# Mutating a minibinder against a Nitratireductor GDYXXLXY domain

The starting design was a helical, 66-residue minibinder that lay across a GDYXXLXY domain-containing protein from Nitratireductor sp.

Target sequence: MKIKWILGGALLAVLLQSAALGKIIWDRHSLLENGREVVLQSAMVDPRDLFRGHYVTLNLSVGAMAEGTFTIDGELKTGEDIFVSLKPGEDGFWIADTLHAAMPENPSAPVLRGRLISERAVTGENGPRYVIRFPFDRYFADKTRARDLEKVRNDRKLGVIISVGENGEGAVKGISVDGDLVYVERVF

Starting binder: SDDEEEIDRIVDYILILLAQNDEESREIVKDRLKGMPKSARELIKELFKKDPEFFKTILEILEEID

Folding the sequences together gives this model.
Amino acid sequence: MKIKWILGGALLAVLLQSAALGKIIWDRHSLLENGREVVLQSAMVDPRDLFRGHYVTLNLSVGAMAEGTFTIDGELKTGEDIFVSLKPGEDGFWIADTLHAAMPENPSAPVLRGRLISERAVTGENGPRYVIRFPFDRYFADKTRARDLEKVRNDRKLGVIISVGENGEGAVKGISVDGDLVYVERVF
Amino acid sequence: SDDEEEIDRIVDYILILLAQNDEESREIVKDRLKGMPKSARELIKELFKKDPEFFKTILEILEEID
């Protein structure tokens, strides 16, 4: 019966797709619940950017760093994954300690996986700046969250609370302003 | 010095936006460049000459601004 095979194939495809989505949701839930929490400083969100779509592109301090504030471990290559070991900094923000070419073994500190976008000279002919994209740079926010970010004054410090997993994955847990929690992501 | 740091931060964010590789991020870059003086746009253009992956896109955006 050709109809039985077609319906069976369609049902199987739906089940596999549903399982894949379920795994994605569960993996995110596990990361948010079990990860190590850090707070990364972000530049203020430009209000002009908030109404263009369903996301905010974060400008994290660890996403663009001049040489000299961290150690380099291995050969960093543009277009490849790199791994950023973090340490506590000022005002409750975490900062880069070491940029690794490969995931360190048995890390004692939280480590975030990113992609090295650029290793470029600055305007002043100094050492390189490292520009790093993180998967959580693009934070999908509903209109309420976007409006909360819009209200942040330029002279205040925007914090992004990240849950860091053992393999260097990060998920946004919440947002703080001058250390005051403004939003917490709820997962089930 | 302050001006140089500001330009560097702008270039960093443009790189992050272009790395998203979508039209919405590209329009944000265009609006940021449009809001700059011509001298600042020329400086940013020169800075991107050494990054061929993004240089073509920057040139296209700048031509759209006139």
């Amino acid at each position: 019966m050709k109809i039985k095979w077609i319906l069976g194939g369609a049902l199987l495809a739906v089940l596999l797709q549903s399982a894949a989505l379920g795994k994605i949701i569960w993996d995110r839930h596990s990361l948010l619940e079990n990860g190590r929490e850090v707070v990364l400083q972000s530049a203020m969100v430009d209000p002009r950017d908030l109404f263009r779509g369903h996301y905010v592109t974060l400008n994290l301090s660890v996403g663009a760093m001049a040489e000299g504030t961290f150690t380099i471990d291995g050969e960093l290559k543009t277009g490849e994954d790199i791994f950023v070991s973090l340490k506590p900094g000022e005002d409750g923000f975490w900062i880069a300690d070491t940029l690794h070419a490969a995931m360190p073994e048995n890390p004692s500190a939280p480590v975030l996986r990113g992609r090295l976008i650029s290793e470029r000279a600055v305007t002043g002919e100094n050492g390189p700046r490292y520009v790093i994209r993180f998967p959580f740079d693009r934070y999908f926010a509903d209109k309420t969250r976007a409006r909360d970010l819009e209200k942040v004054r330029n002279d205040r410090k925007l914090g992004v609370i990240i849950s860091v997993g053992e393999n260097g994955e990060g998920a946004v847990k919440g947002i703080s302003v001058d250390g005051d929690l403004v939003y917490v992501e709820r997962v089930f | 010095s302050d001006d140089e740091e500001e330009i560097d931060r702008i270039v960093d964010y443009i790189l992050i936006l272009l790395a998203q590789n979508d039209e919405e991020s590209r329009e944000i870059v265009k609006d940021r460049l449009k809001g700059m003086p011509k001298s600042a746009r020329e400086l940013i253009k020169e800075l991107f000459k050494k990054d061929p992956e993004f240089f073509k896109t920057i040139l296209e955006i700048l031509e759209e601004i006139d």

The binder's first helix ran along the target's strands, pairing acidic side chains with target Arg120 and Arg129 and packing against Thr57, Ile117 and Val131. Its second helix faced a charged target patch around Asp46, Asp49 and Arg52.

All structures and outcomes here came from computer prediction, not laboratory measurement. Each variant was compared with the baseline, the best design up to that point.

## The first helix and its charged neighbours

The variant p.Val11Trp/p.Tyr13His was expected to hurt badly. Binder Val11 had rested against target Arg120, while Tyr13 lay on target Thr57 and Asn59 and hydrogen-bonded to the Thr57 backbone. No reliable binding pose emerged. Tryptophan may have been too bulky for the space beside Arg120.

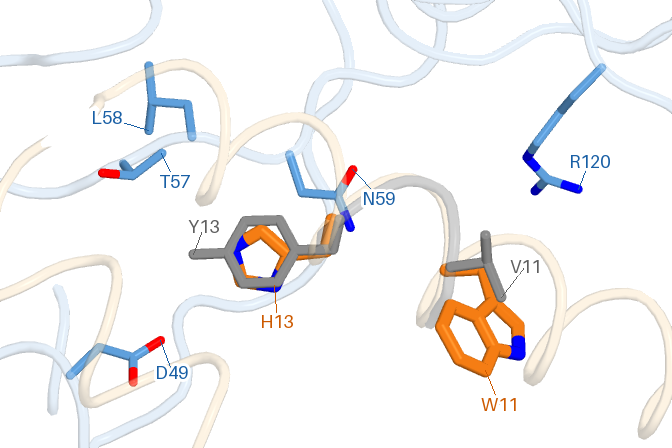
p.Val11Trp/p.Tyr13His overlaid on the baseline pose near target Arg120, Thr57 and Asn59, with old side chains gray, new ones orange and target residues blue. Throughout, dashed lines are the polar contacts of just the one model drawn; the text follows the consensus of the predictions, so the two can differ.

Little change was expected from p.Asp12Gln/p.Arg32Lys. Binder position 12 gave up salt bridges to target Arg120 and Arg129 but gained hydrogen bonds to Asn59 and the Leu60 backbone, perhaps an even trade. Lys32, still positive, kept the salt bridges to target Asp46 and Asp49.

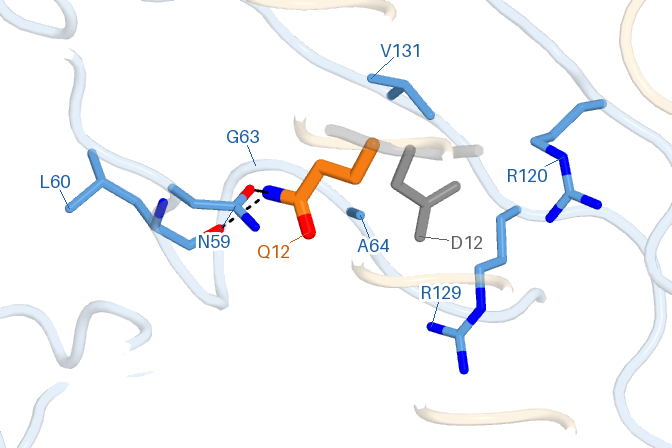
p.Asp12Gln among target Asn59, Leu60, Arg120 and Arg129.

With p.Asp8Asn/p.Tyr13His, the expected effect was again neutral. Binder Asp8 had engaged target Arg120, Val122, Thr123 and Arg129; Asn8 kept only Val122, though binder Glu5 picked up a salt bridge to Arg129. His13 preserved the hydrogen bond to the target's Thr57 backbone, which cast suspicion on Trp11 in the earlier pairing.

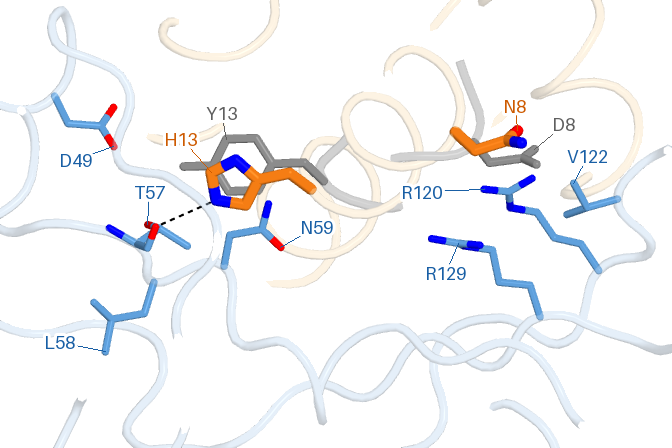
p.Asp8Asn/p.Tyr13His near target Val122, Thr57 and Asn59.

The combination p.Asp8Glu/p.Arg32Ala was expected to hurt, and its placement was uncertain. Glutamate's extra length may have misaligned binder position 8 with target Arg120 and Thr123, while alanine could not bridge to target Asp46 or Asp49. Either could have been responsible.

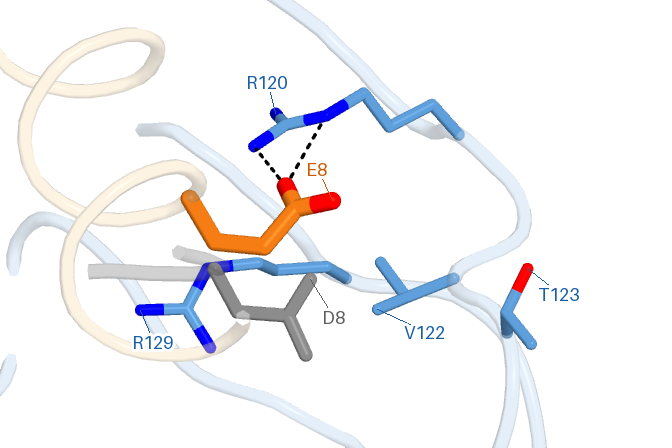
p.Asp8Glu beside target Arg120, Thr123 and Arg129.

## The end of the first helix and the flanking contacts

A large setback was expected from p.Ala19Leu/p.Asp22Ser. Binder Ala19 had sat against target Ile117, and Asp22, in the following loop, had paired with target Arg138. The variant lacked a dependable pose, plausibly because leucine crowded a tight spot, serine removed the charge, or both.

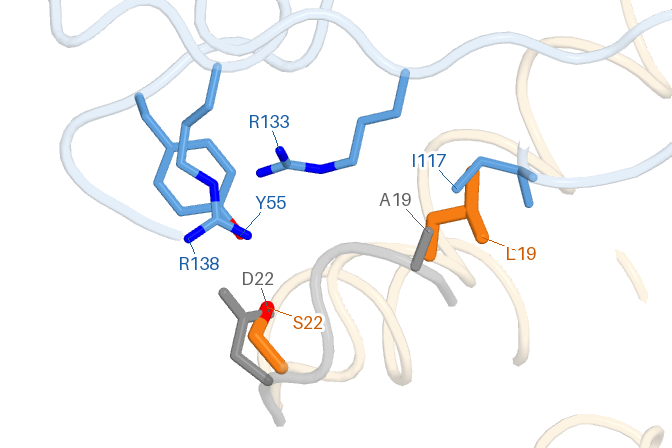
p.Ala19Leu/p.Asp22Ser overlaid on the baseline pose near target Ile117 and Arg138.

The mutations p.Ile7Asn/p.Asp31Gln were expected neither to help nor to hurt. Binder Ile7 had touched target Thr123, and Asp31 had formed a salt bridge with target Arg52. Neither replacement held a lasting contact, suggesting that both interactions were dispensable here.

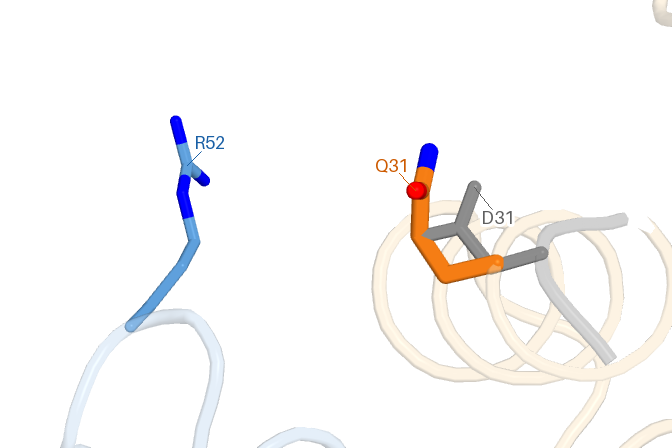
p.Asp31Gln next to target Arg52.

For p.Tyr13Ser/p.Ala19Arg, the expectation was severe harm, with no trustworthy pose. Serine removed the binder ring that had covered target Thr57 and Asn59. Arginine placed a long, positive side chain beside target Ile117 and near Arg133, where both size and charge probably fitted poorly.

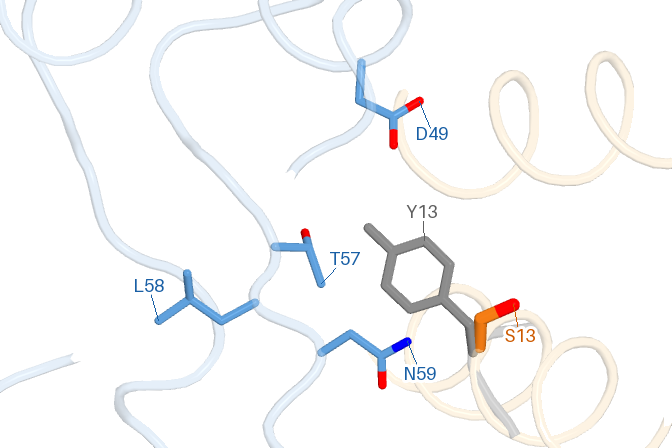
p.Tyr13Ser overlaid on the baseline pose near target Thr57 and Asn59.

## Across to the second helix

The variant p.Asp8Asn/p.Arg32Gln was expected to make little difference. Binder Asn8 again kept only target Val122, with binder Glu5 reaching target Arg129. Gln32 lost the salt bridges to target Asp46 and Asp49 and merely grazed Asp46, so a positive charge there seemed optional.

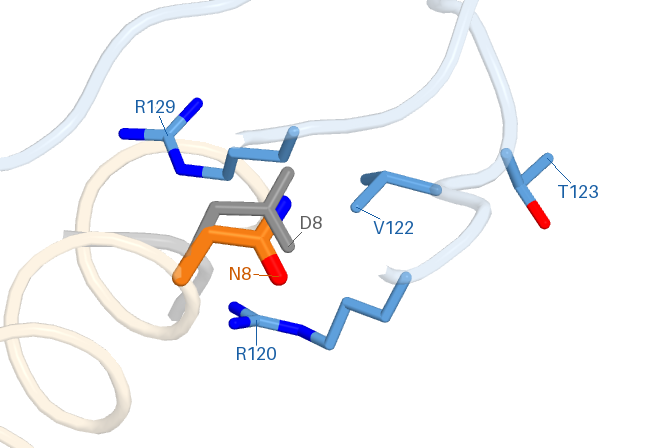
p.Asp8Asn beside target Arg120, Val122 and Thr123.

The pair p.Tyr13Ser/p.Ile28Glu was expected to hurt. Binder Ser13 lost the hold on target Thr57 and hardly reached Asn59. Ile28 had packed against target Asp49 and Arg52; glutamate kept the Arg52 contact but brought its negative charge close to Asp49. Lost packing and repulsion were both plausible costs.

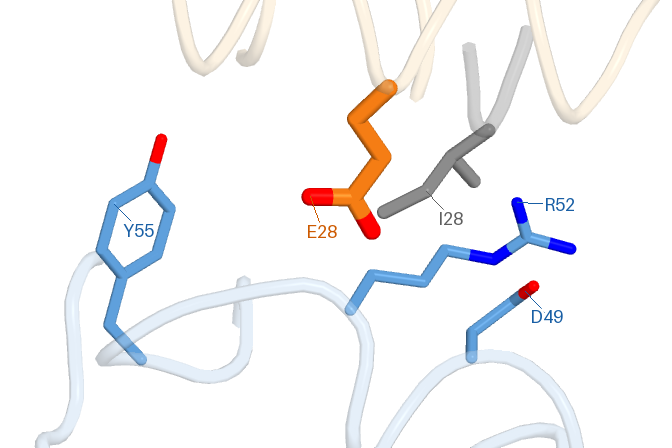
p.Ile28Glu near target Asp49, Arg52 and Tyr55.

Considerable damage was expected from p.Asp22Val/p.Ile28Arg, and the binder could not be placed with confidence. Valine removed the loop's salt bridge to target Arg138, while arginine put a positive charge beside target Arg52. With oppositely charged Asp49 also adjacent, binder position 28 may have been awkward for either charge.

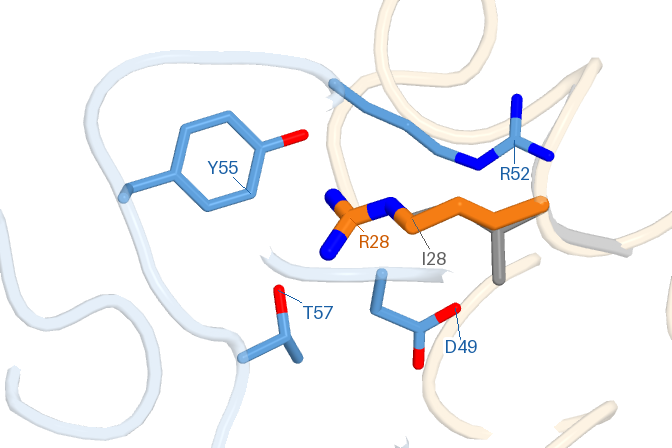
p.Ile28Arg overlaid on the baseline pose near target Asp49 and Arg52.

## The target's arginines and Ser118

The combination p.Gln20Tyr/p.Asp51Glu was expected to help and became the baseline. Binder Gln20 had hydrogen-bonded to target Arg133 and Arg138; tyrosine packed against both instead, as aromatic rings often do with arginine. In a binder loop, the longer Glu51 hydrogen-bonded to target Ser118, which Asp51 had only brushed. Asp51 had made that bond in some earlier variants without overall benefit, hinting that the ring mattered more, though neither mutation was tested alone.

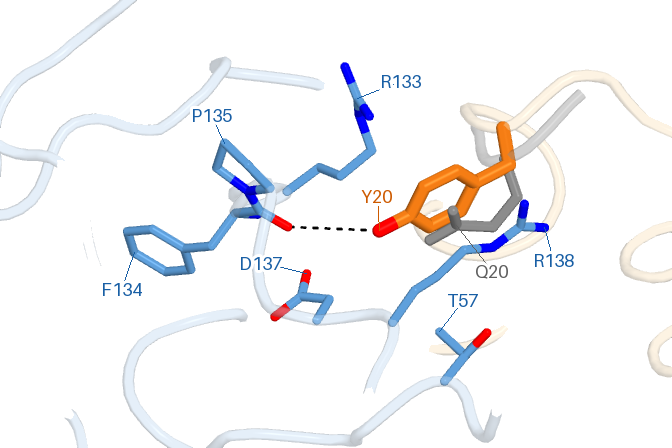
p.Gln20Tyr against target Arg133 and Arg138.

On this new baseline, p.Asp8Tyr/p.Glu51Asn was expected to hurt greatly. No convincing pose remained. Tyrosine may have overfilled the space that binder Asp8 occupied between target Arg120 and Thr123, and the shorter Asn51 may have fallen short of target Ser118.

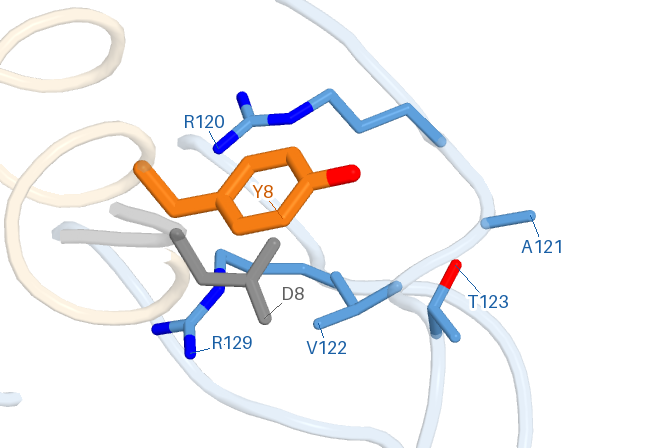
p.Asp8Tyr among target Arg120, Val122, Thr123 and Arg129.

The mutations p.Tyr20Lys/p.Glu24Phe were expected to do substantial harm. Binder Lys20 formed a salt bridge with target Asp137, but gave up the ring's packing and sat near positive Arg133. Binder Ser25 also lost its hydrogen bond to target Arg138. Phe24 packed against target Arg52 and Tyr55, where glutamate had only skimmed Tyr55, apparently without compensating.

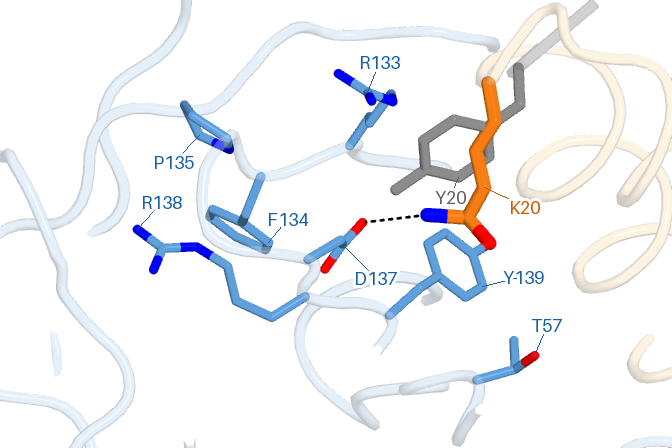
p.Tyr20Lys near target Arg133, Asp137 and Arg138.

The variant p.Asp8Asn/p.Gly35Asp was expected to help, and both mutations were carried forward. Binder Asn8 lost the salt bridge to target Arg120 and the Thr123 contacts, yet hydrogen-bonded to Arg120 and still touched Val122. On the second helix, Asp35 formed a salt bridge with target Arg48, where glycine had made no lasting contact. Since earlier Asn8 variants had been neutral, this bridge was the likelier contributor, although the backgrounds differed.

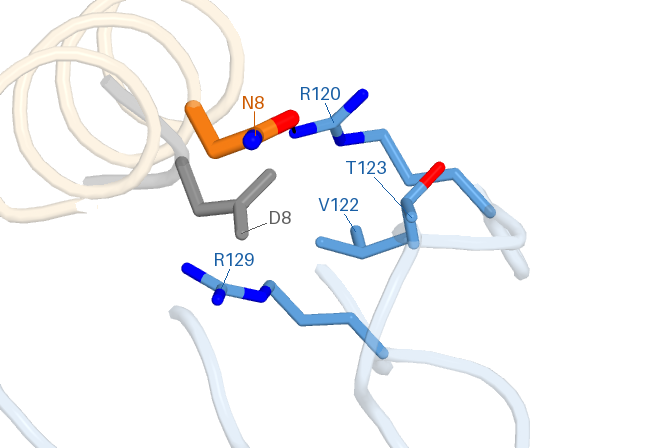
p.Asp8Asn with target Arg120, Val122 and Arg129.

## The middle of the binding helices

A steep decline was expected with p.Asp12Pro/p.Ile28Glu, which yielded no credible pose. Binder Asp12 had packed against target Ala64 and Val131 and bridged to Arg120 and Arg129. Proline removed that charge and, lacking a backbone hydrogen-bond donor, probably distorted the helix. Glu28 may again have repelled target Asp49.

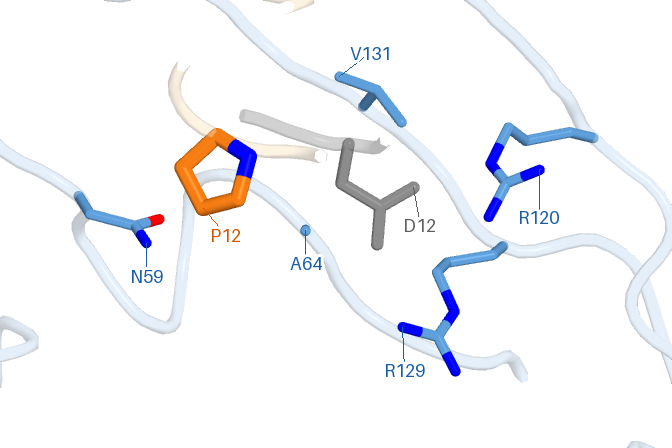
p.Asp12Pro overlaid on the baseline pose near target Ala64, Arg120, Arg129 and Val131.

The pair p.Tyr13Met/p.Ile16Val was expected to hurt. Binder Met13 lost the packing and hydrogen bond at target Thr57, making only slight contact with Asn59. The smaller Val16 still touched target Arg133 but exchanged Val131 for Asp137. New contacts elsewhere, including binder Leu15 on target Ile117, seemed insufficient to offset these losses.

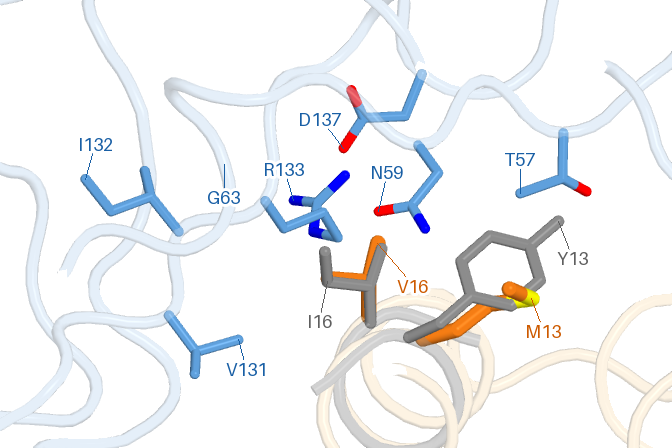
p.Tyr13Met/p.Ile16Val near target Thr57, Asn59, Val131 and Arg133.

With p.Ala19Ser/p.Ile28Gln, the mutations were expected to help, and the baseline advanced. Binder Ser19 kept alanine's packing on target Ile117 and added hydrogen bonding to Arg133. Gln28 traded isoleucine's contact with target Arg52 for packing on Asp49 and a hydrogen bond to Thr57. Both offered polar groups without charge or much added bulk, and either may have driven the gain.

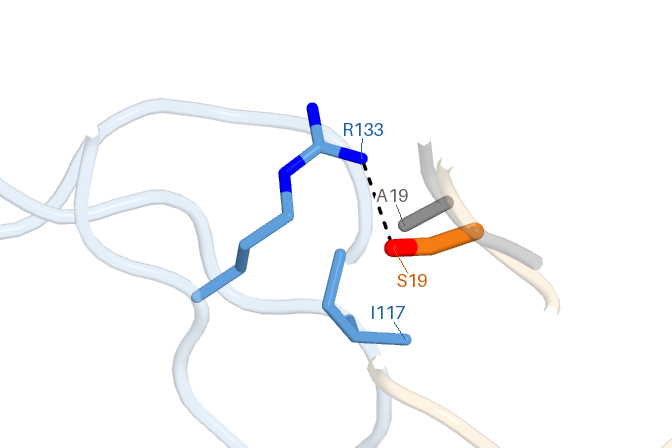
p.Ala19Ser beside target Ile117 and Arg133.

## The complete interface

The best design overall carried p.Asp8Asn/p.Ala19Ser/p.Gln20Tyr/p.Ile28Gln/p.Gly35Asp/p.Asp51Glu. It was predicted to be far better than the start, with a confidently modelled interface.

Final binder: SDDEEEINRIVDYILILLSYNDEESREQVKDRLKDMPKSARELIKELFKKEPEFFKTILEILEEID

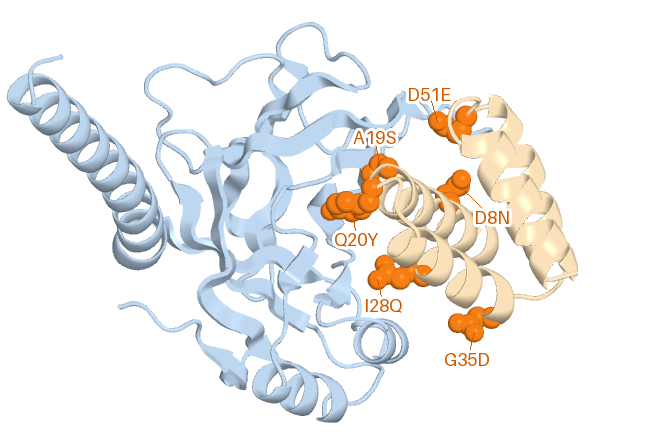
The whole final complex, with the target pale blue, the binder pale orange and side chains that differ from the start as orange spheres.

Because mutations came in pairs, preferences at single positions remained inferences. Along the binder's first helix, the predictions favored compact Asn or Asp at position 8, facing target Arg120, and Asp or Gln at 12. They favored a hydrogen-bonding ring at 13 beside target Thr57, with Val11, Leu15 and Ile16 retained against target Arg120 and Val131. Position 19 suited a small residue, with serine reaching target Arg133, and position 20 suited tyrosine against target Arg133 and Arg138.

Elsewhere on the binder, they favored neutral, polar Gln28 and acidic residues at 22, 35 and 51, facing target Arg138, Arg48 and Ser118 respectively. Positions 7, 31 and 32 tolerated some polar replacements.

The predictions argued against extra bulk at binder positions 8, 11 and 19, proline at 12, losing the ring at 13, lysine at 20, removing the acid at 22, and either charge at 28.